# Shaping a minibinder against the MATH domain of At2g42475

The target, the MATH domain of the Arabidopsis thaliana protein At2g42475: KTSFTFEIENFSERKYLIWSPIFISGQCHWFVKVYPIKDNNYDHVSVYLHVANPQSLRPGWKRRAHFSLILSNQSGKEVKIPSDSCDLFCTELSSSYPKILPPIKLKEEGFLENDKLIITVEV

The starting design, a 92-residue minibinder: NALIEALRRGGSSEDVRAIAEELARLLQRAGVQIEVEQLRRMYERIAKDRGSESAAEFVLFVEDEVEDGSMSAREIADALAEYRESFERALQ

Modelled complex:
């Protein structure tokens, strides 16, 4: 089980899909997709986990895995979004299934200190 | 859109060339100059590193933002540069 943390700076300026760096867990390469959602009422994110470097995997490769997301700030506040069910990953068209986080008002909940969003993924 | 769905499954070199040509035309009309080959290489790099579904998402992003008309040429160019920087860092 591996924990990977990355930071998104200048979050208020982000309008587009953000990809994390590629990281290794369980002998697989992974990355995180972050979709900023700008609601008239509040800002939040949808976060997805995706298999990276699919050419290094055998055809028909599949894996079931739980993953958890942790939002944190520099003041030590954390919110953990646990895996509710086992996700199926593969290298084909269904290589990533969305794991949509509950709407969180990131700024009001204190997760945008210095306009930075800190995300940790445990796989 | 049948071409986009084919790209999600790993489109042929002909499919990739066709979409790169379409993207170049859309971007040129929006005032952004970029060569077809540069777009093709961006697509191929994303597909290699992050999968064909991710590469198709890049194509959809460009089409949607350009056709929506809400972004200026400068904003579109900045977004493309940000994407390029983002996936180049993924190889560190």
């Amino acid at each position: 089980k591996t924990s990977f943390t990355f930071e998104i700076e200048n979050f208020s300026e982000r309008k587009y899909l953000i990809w994390s760096p590629i990281f290794i867990s369980g002998q697989c390469h992974w990355f995180v997709k972050v979709y900023p959602i700008k609601d008239n009422n509040y800002d939040h994110v949808s976060v997805y986990l995706h298999v990276a470097n699919p050419q290094s995997l055998r055809p028909g490769w599949k894996r079931r895995a739980h993953f958890s997301l942790i939002l944190s700030n520099q003041s030590g506040k954390e919110v953990k979004i646990p895996s509710d069910s086992c996700d199926l990953f593969c290298t084909e068209l269904s290589s990533s299934y969305p794991k949509i986080l509950p709407p969180i008002k990131l700024k009001e909940e204190g997760f945008l200190e210095n306009d930075k969003l800190i995300i940790t993924v445990e796989v | 859109n049948a071409l986009i769905e084919a790209l999600r499954r790993g489109g042929s070199s002909e499919d990739v060339r066709a979409i790169a040509e379409e993207l170049a035309r859309l971007l040129q009309r929006a005032g952004v100059q970029i060569e077809v080959e540069q777009l093709r290489r961006m697509y191929e790099r994303i597909a290699k590193d992050r999968g064909s579904e991710s590469a198709a998402e890049f194509v959809l992003f460009v089409e949607d933002e350009v056709e929506d008309g809400s972004m200026s040429a400068r904003e579109i160019a900045d977004a493309l540069a940000e994407y390029r920087e983002s996936f180049e860092r993924a190889l560190q």

The site centres on a target loop running from Arg14 to Ile22, which offers two aromatic side chains, Tyr16 and Trp19. Beside it lie strand residues Phe31, Lys33 and Tyr35, and the stretch from Asn53 to Gln55. The binder meets this surface with helices 3, 4 and 5.

All structures and binding outcomes here are computed, not measured. Each candidate is built on the running best, initially the starting design, and compared with it.

## The rim and the aromatic centre

Binder Glu75, in helix 5, only grazes target Lys15 and Tyr16. What does shortening it with E75D do?

Prediction: The mutation is predicted to be harmless, but brings no gain and is not kept. Asp75 has no lasting target contact, which suggests a peripheral position.

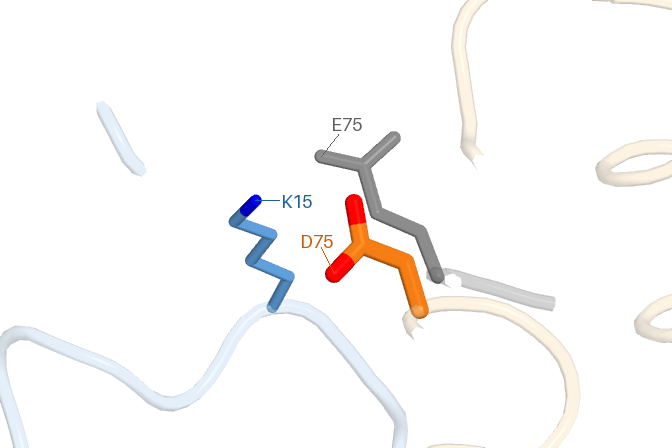
E75D beside target Lys15, with the old side chain gray, the new one orange and target residues blue. These views use one predicted model apiece and draw its polar contacts as dashes; a bond that most other predictions lack is treated as absent in the text.

Binder Arg50, in helix 3, rests against target Trp19 and Phe31 and hydrogen-bonds to the Ser20 backbone, while binder loop residue Gly51 brushes target Pro54. How does R50M+G51M fare?

Prediction: It underperforms badly in silico, and no reliable binding arrangement emerges. Methionine cannot reproduce arginine's hydrogen bond, and replacing glycine restricts the loop, so either mutation could be responsible.

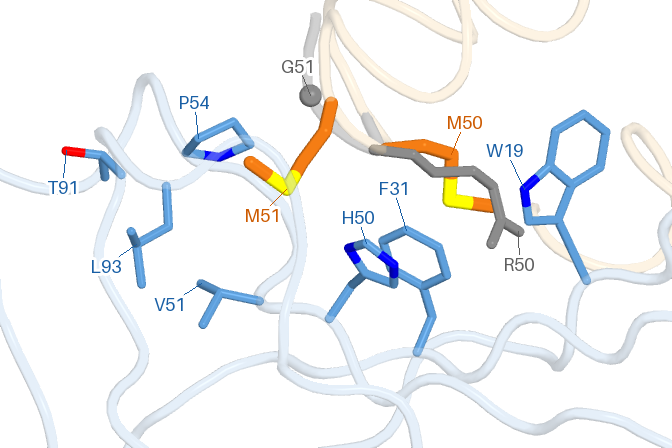
R50M+G51M among target residues including Trp19, Phe31 and Pro54.

In helix 4, binder Glu57 forms a salt bridge with target Lys33 and a hydrogen bond with Tyr35. What follows from E57Y?

Prediction: Predicted affinity decreases sharply, and the binder's placement becomes uncertain. The likely cause is that a bulky, neutral ring cannot supply the charge that pairs with the lysine.

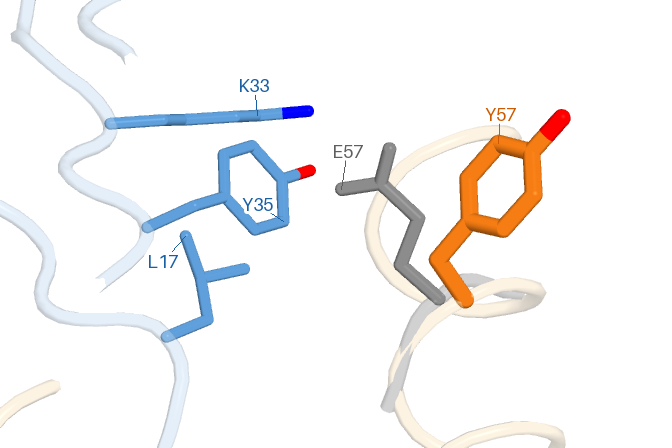
E57Y laid onto the earlier pose, with target Leu17, Lys33 and Tyr35.

Binder Gly51 lies at the edge of target Pro54, and binder Phe87, in helix 5, leans on target Trp19. What happens with G51L+F87L?

Prediction: The pair is predicted to be very harmful, leaving no dependable model of the complex. Lost loop flexibility and lost aromatic contact are both plausible causes.

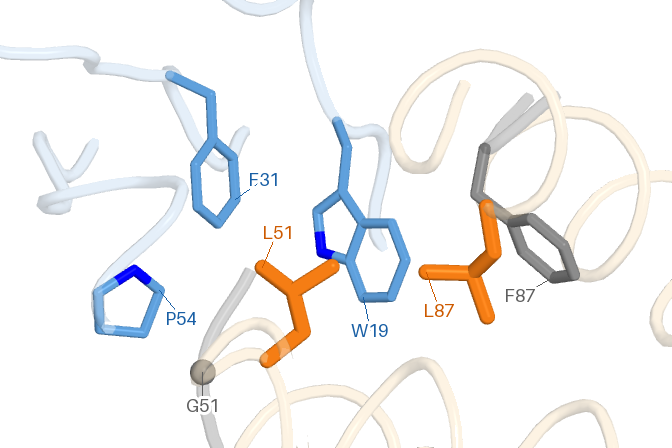
G51L+F87L laid onto the earlier pose, with target Trp19, Phe31 and Pro54.

Binder Phe61, in helix 4, sits against target Tyr16. How does the interface respond to F61L?

Prediction: The modelled interaction gets much weaker, and the binder has no clear placement. Leucine is also hydrophobic, so the ring's reach and flat face probably matter here.

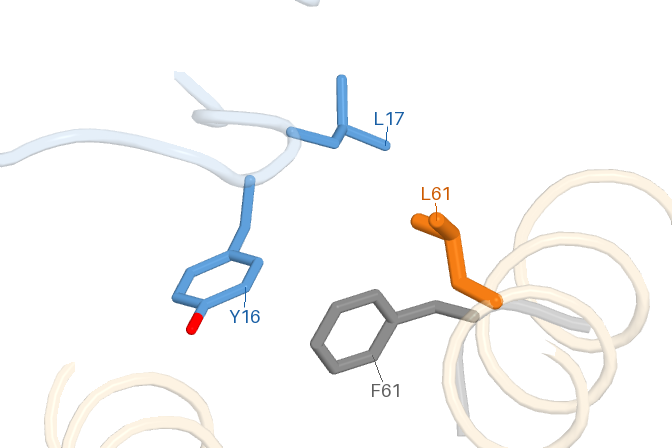
F61L laid onto the earlier pose, with target Tyr16 and Leu17.

## The surface around target Trp19

Consider binder Arg50 again, lying along target Trp19 and Phe31 and bonding to the Ser20 backbone. What does R50N do?

Prediction: Predicted affinity decreases steeply, with no trustworthy complex to inspect. Asparagine can donate a hydrogen bond, but may be too short to cover the rings and reach that backbone.

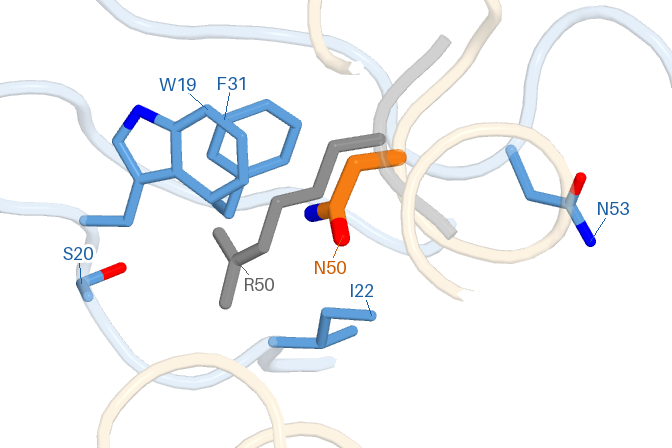
R50N with target Trp19, Ser20, Ile22, Phe31 and Asn53.

R50W puts a large aromatic side chain where the arginine meets those same target residues. How does it compare?

Prediction: It underperforms by a wide margin in silico, and its docking is unresolved. Tryptophan's rigid double ring may fit poorly or point its hydrogen-bond donor away from a partner.

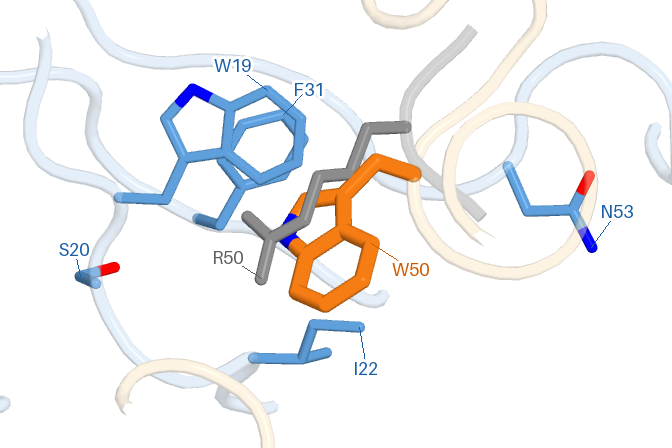
R50W with target Trp19, Ser20, Ile22, Phe31 and Asn53.

R50Y+S86N replaces that arginine along with binder Ser86, a helix 5 residue with no persistent target contact. What is the result?

Prediction: The modelled interaction gets much stronger, and this candidate becomes the running best. Tyr50 keeps the contacts with target Trp19, Phe31 and Ser20, adds Ile22, and bonds backbone to backbone with Asn53. Binder Asn86 hydrogen-bonds to target Arg14 and the backbone of Tyr16 and Leu17, and touches Leu17 and Ile18. Binder Lys48 and Ser52 also gain hydrogen bonds, to target Asn53 and Gln55 respectively.

Tyrosine seems to combine a suitably sized ring with a polar tip, while asparagine's amide can satisfy exposed loop backbone. The mutations arrive together, so neither takes sole credit.

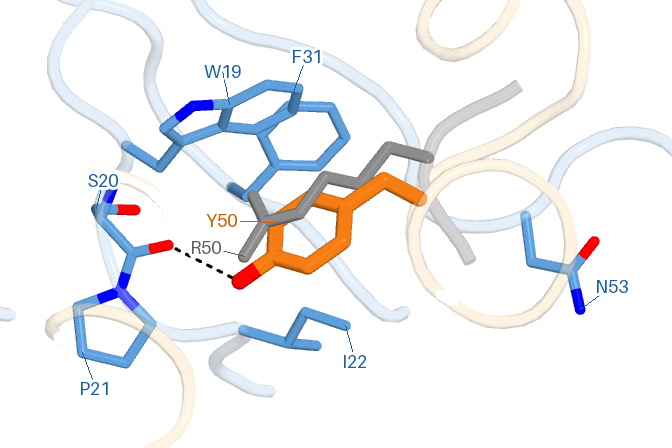
R50Y with target residues including Trp19, Ser20, Ile22 and Phe31.

In helix 5, binder Tyr83 contacts target Leu17 and Trp19, and binder Phe87 also meets Trp19. Where does Y83R+F87I lead?

Prediction: The pair is predicted to be strongly harmful, and the binder shifts on the target. Arg83 still touches Trp19 and bonds to the Leu17 backbone, but Ile87 loses regular contact. Removing both rings probably dismantles a snug seat for the tryptophan.

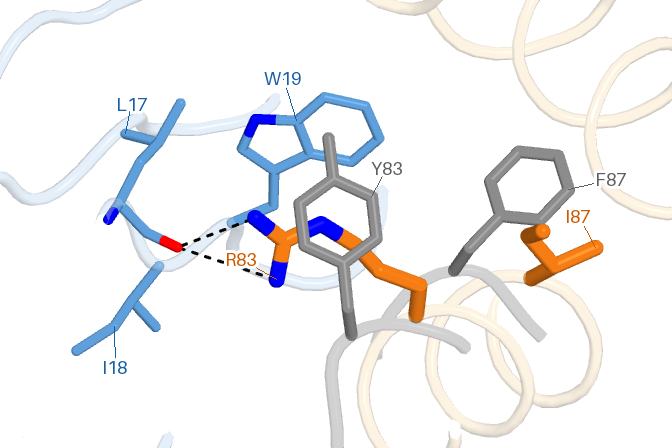
Y83R+F87I with target Leu17, Ile18 and Trp19, the old binder laid onto the new pose.

Binder Asp49, in helix 3, hydrogen-bonds to target Asn53 through backbone atoms alone. What does D49V change?

Prediction: Predicted affinity increases, and Val49 joins Tyr50 and Asn86 in the running best. The valine only skims target Ile22, Ala52 and Asn53, so its contacts do not readily explain the gain. Removing a charge near a partly nonpolar surface may help.

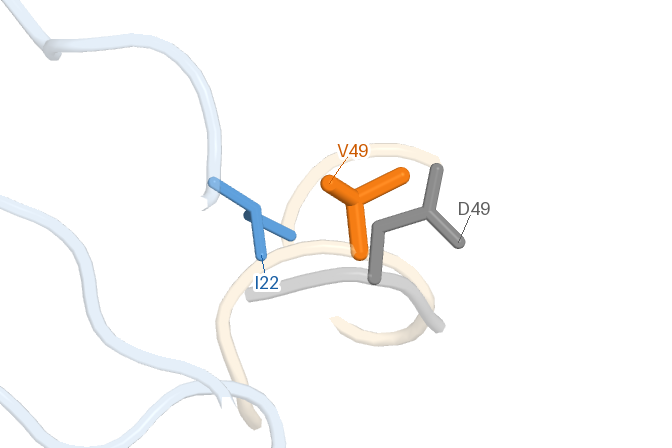
D49V beside target Ile22.

## The target's long loop and the Gln55 edge

Binder Glu82 lies against target Arg14, Lys15 and Tyr16, bonding to the backbone of the latter two. Further along helix 5, Ala90 touches target Trp19. How does E82K+A90Y do?

Prediction: The modelled interaction gets far weaker. Lys82 makes no sustained contact, Tyr90 meets target Pro21, and binder Asn86 loses its bond to Arg14. Repulsion from the positively charged loop may contribute, as may the bulk at position 90.

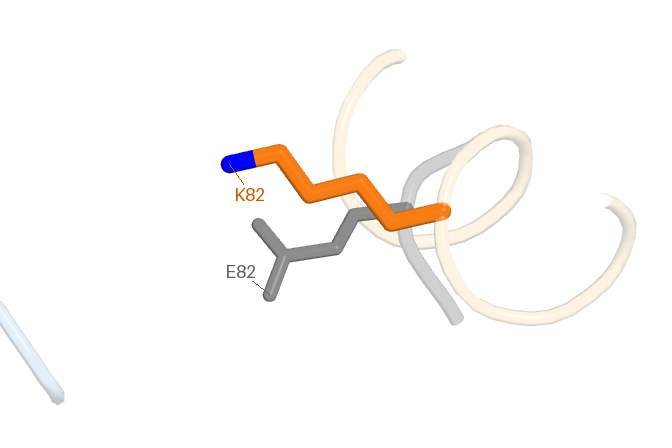
E82K, with the old binder laid onto the new pose and no target residue near enough to draw.

Binder Val49 lightly touches target Ile22, Ala52 and Asn53, while binder Tyr83 presses on target Leu17 and Trp19. What about V49D+Y83L?

Prediction: This candidate underperforms in silico. Asp49 makes the same faint contacts, and Leu83 reaches target Tyr16, Leu17 and Trp19. Undoing the helpful valine could explain the decline, so the leucine is not clearly at fault.

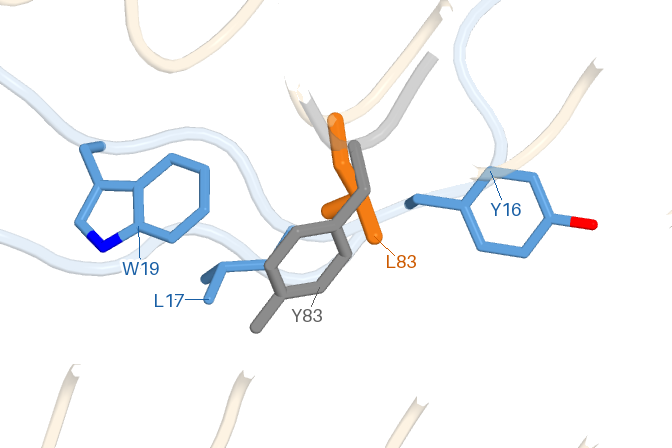
Y83L with target Tyr16, Leu17 and Trp19.

Binder Gly51 skirts target Asn53, Pro54 and Gln55, and binder Ser52, in helix 4, hydrogen-bonds to Gln55. What comes of G51S+S52Q?

Prediction: Predicted affinity stays about level, and the running best stands. Ser51 settles against Pro54, while Gln52 hardly engages Gln55. The gain and loss may cancel, or this edge may simply tolerate polar substitutions.

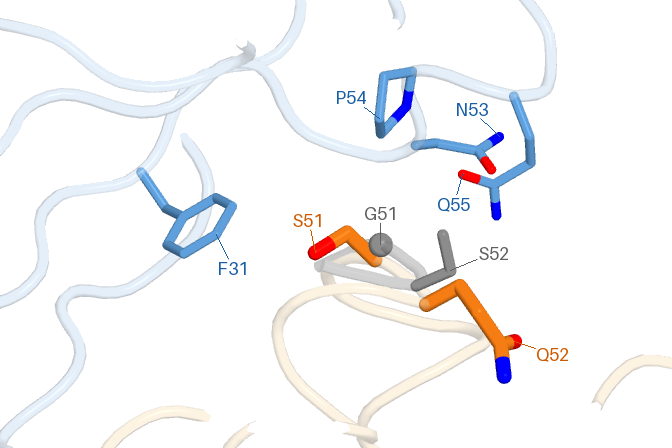
G51S+S52Q with target Phe31, Asn53, Pro54 and Gln55.

Binder Ala47, in helix 3, just reaches target Asn53, and binder Glu82 bonds to the backbone of target Lys15 and Tyr16. What is the effect of A47L+E82V?

Prediction: It is predicted to be very harmful. Leu47 remains marginal, Val82 retains only contact with Tyr16, and binder Asn86 loses its bond to that residue's backbone. The missing hydrogen bonds are a likely cause, though the leucine may share the blame.

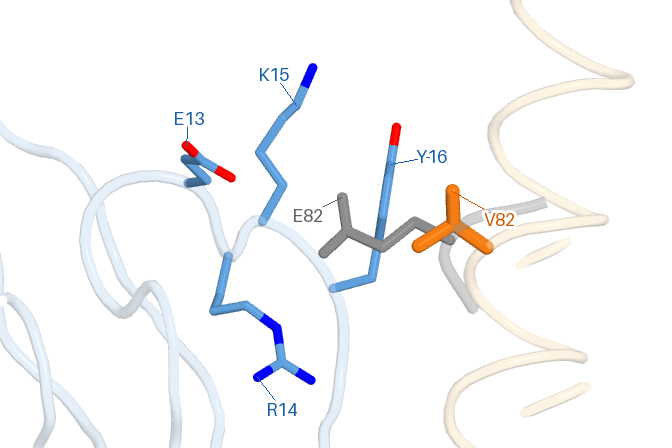
E82V with target Glu13, Arg14, Lys15 and Tyr16.

Binder Ala90 sets its methyl group against target Trp19. What does A90Y do on its own?

Prediction: Predicted affinity decreases greatly. Tyr90 lies against target Ser20 and Pro21 instead, and binder Tyr83 loses contact with Trp19, suggesting that the large ring disturbs its neighbours' fit. This mutation alone could account for the earlier result with E82K+A90Y.

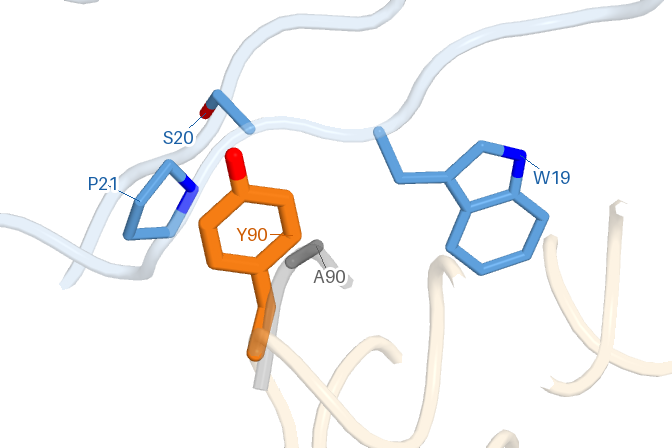
A90Y with target Trp19, Ser20 and Pro21.

Binder Ser52 bonds to target Gln55 through both backbone and side chain, and binder Tyr83 covers target Leu17 and Trp19. How does S52F+Y83M compare?

Prediction: It underperforms heavily in silico. Phe52 touches Gln55 and keeps only the backbone bond, while Met83 trades Leu17 and Trp19 for target Tyr16. Since an earlier candidate gives up Ser52's bonds at no net cost, suspicion leans toward Met83, though phenylalanine's bulk is not ruled out.

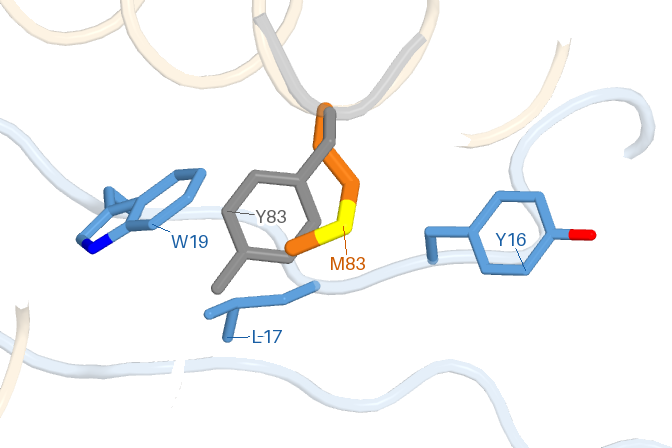
Y83M with target Tyr16, Leu17 and Trp19.

Binder Asn86 bonds to target Arg14 and the Tyr16 and Leu17 backbone, and touches Ile18 and Trp19. Binder Arg89, also in helix 5, holds a like charge near Arg14. What does N86D+R89I bring?

Prediction: The modelled interaction gets much weaker. Asp86 forms a salt bridge with Arg14 but loses the other contacts, and Ile89 has no consistent partner. Aspartate cannot donate hydrogen bonds to backbone carbonyls, which may outweigh the better charge match, although neither mutation is tested alone.

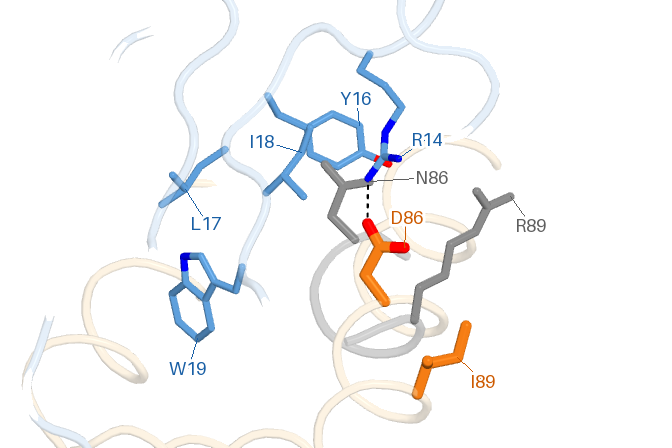
N86D+R89I with target Arg14, Tyr16, Leu17, Ile18 and Trp19.

Binder Glu82 runs along target Arg14 to Tyr16 and hydrogen-bonds to the backbone there. What happens with E82I alone?

Prediction: The mutation is predicted to be harmful. Ile82 touches only Tyr16, and binder Asn86 loses contact with target Ile18. As with valine, a nonpolar side chain apparently cannot replace the carboxylate's hold on the loop.

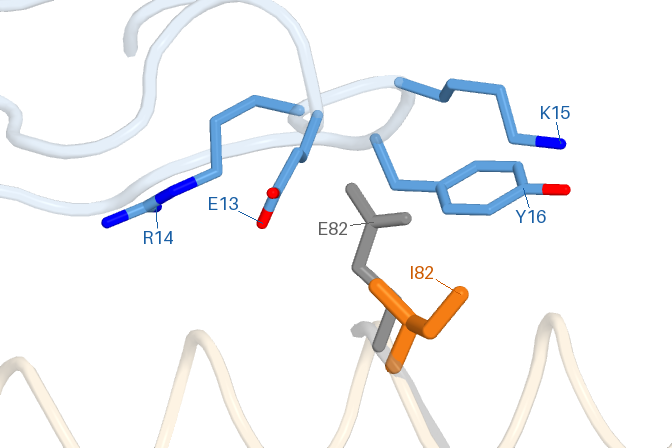
E82I with target Glu13, Arg14, Lys15 and Tyr16.

## The whole interface

The best design overall carries D49V+R50Y+S86N: NALIEALRRGGSSEDVRAIAEELARLLQRAGVQIEVEQLRRMYERIAKVYGSESAAEFVLFVEDEVEDGSMSAREIADALAEYRENFERALQ

It far outperforms the starting design in silico, and its interface is modelled with confidence.

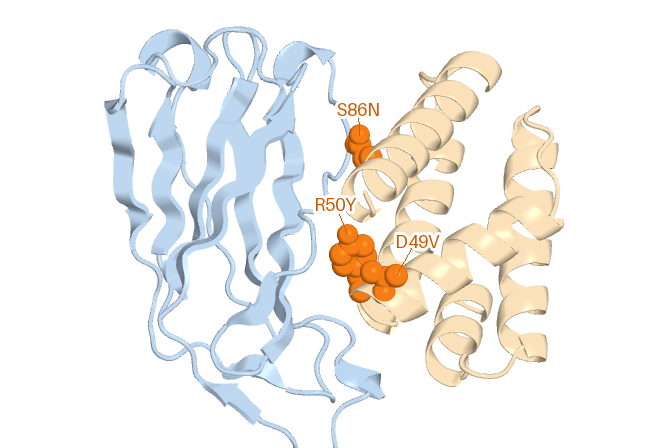
The final complex, with the target pale blue, the binder pale orange and the side chains of D49V+R50Y+S86N as orange spheres.

What does this target want from a binder? The predictions favor aromatic side chains against its own: binder Phe61 on target Tyr16, and binder Tyr83 and Phe87 around target Trp19, with a small Ala90 alongside. They also favor tyrosine at binder position 50, spanning target Trp19, Ile22 and Phe31, in combination with Asn86, and they prefer valine to aspartate at 49.

The polar contacts appear just as important. Binder Glu82 and Asn86 hold the backbone of the target loop, and binder Glu57 pairs with target Lys33 and Tyr35. Binder positions 51, 52 and 75 tolerate the polar replacements tried.

The predictions argue against asparagine or tryptophan at binder position 50, tyrosine at 57 or 90, leucine at 61 and a branched nonpolar residue at 82. With less certainty, because the evidence comes from paired mutations, they also discourage bulk at 51, aspartate at 86 and removal of the rings at 83 and 87.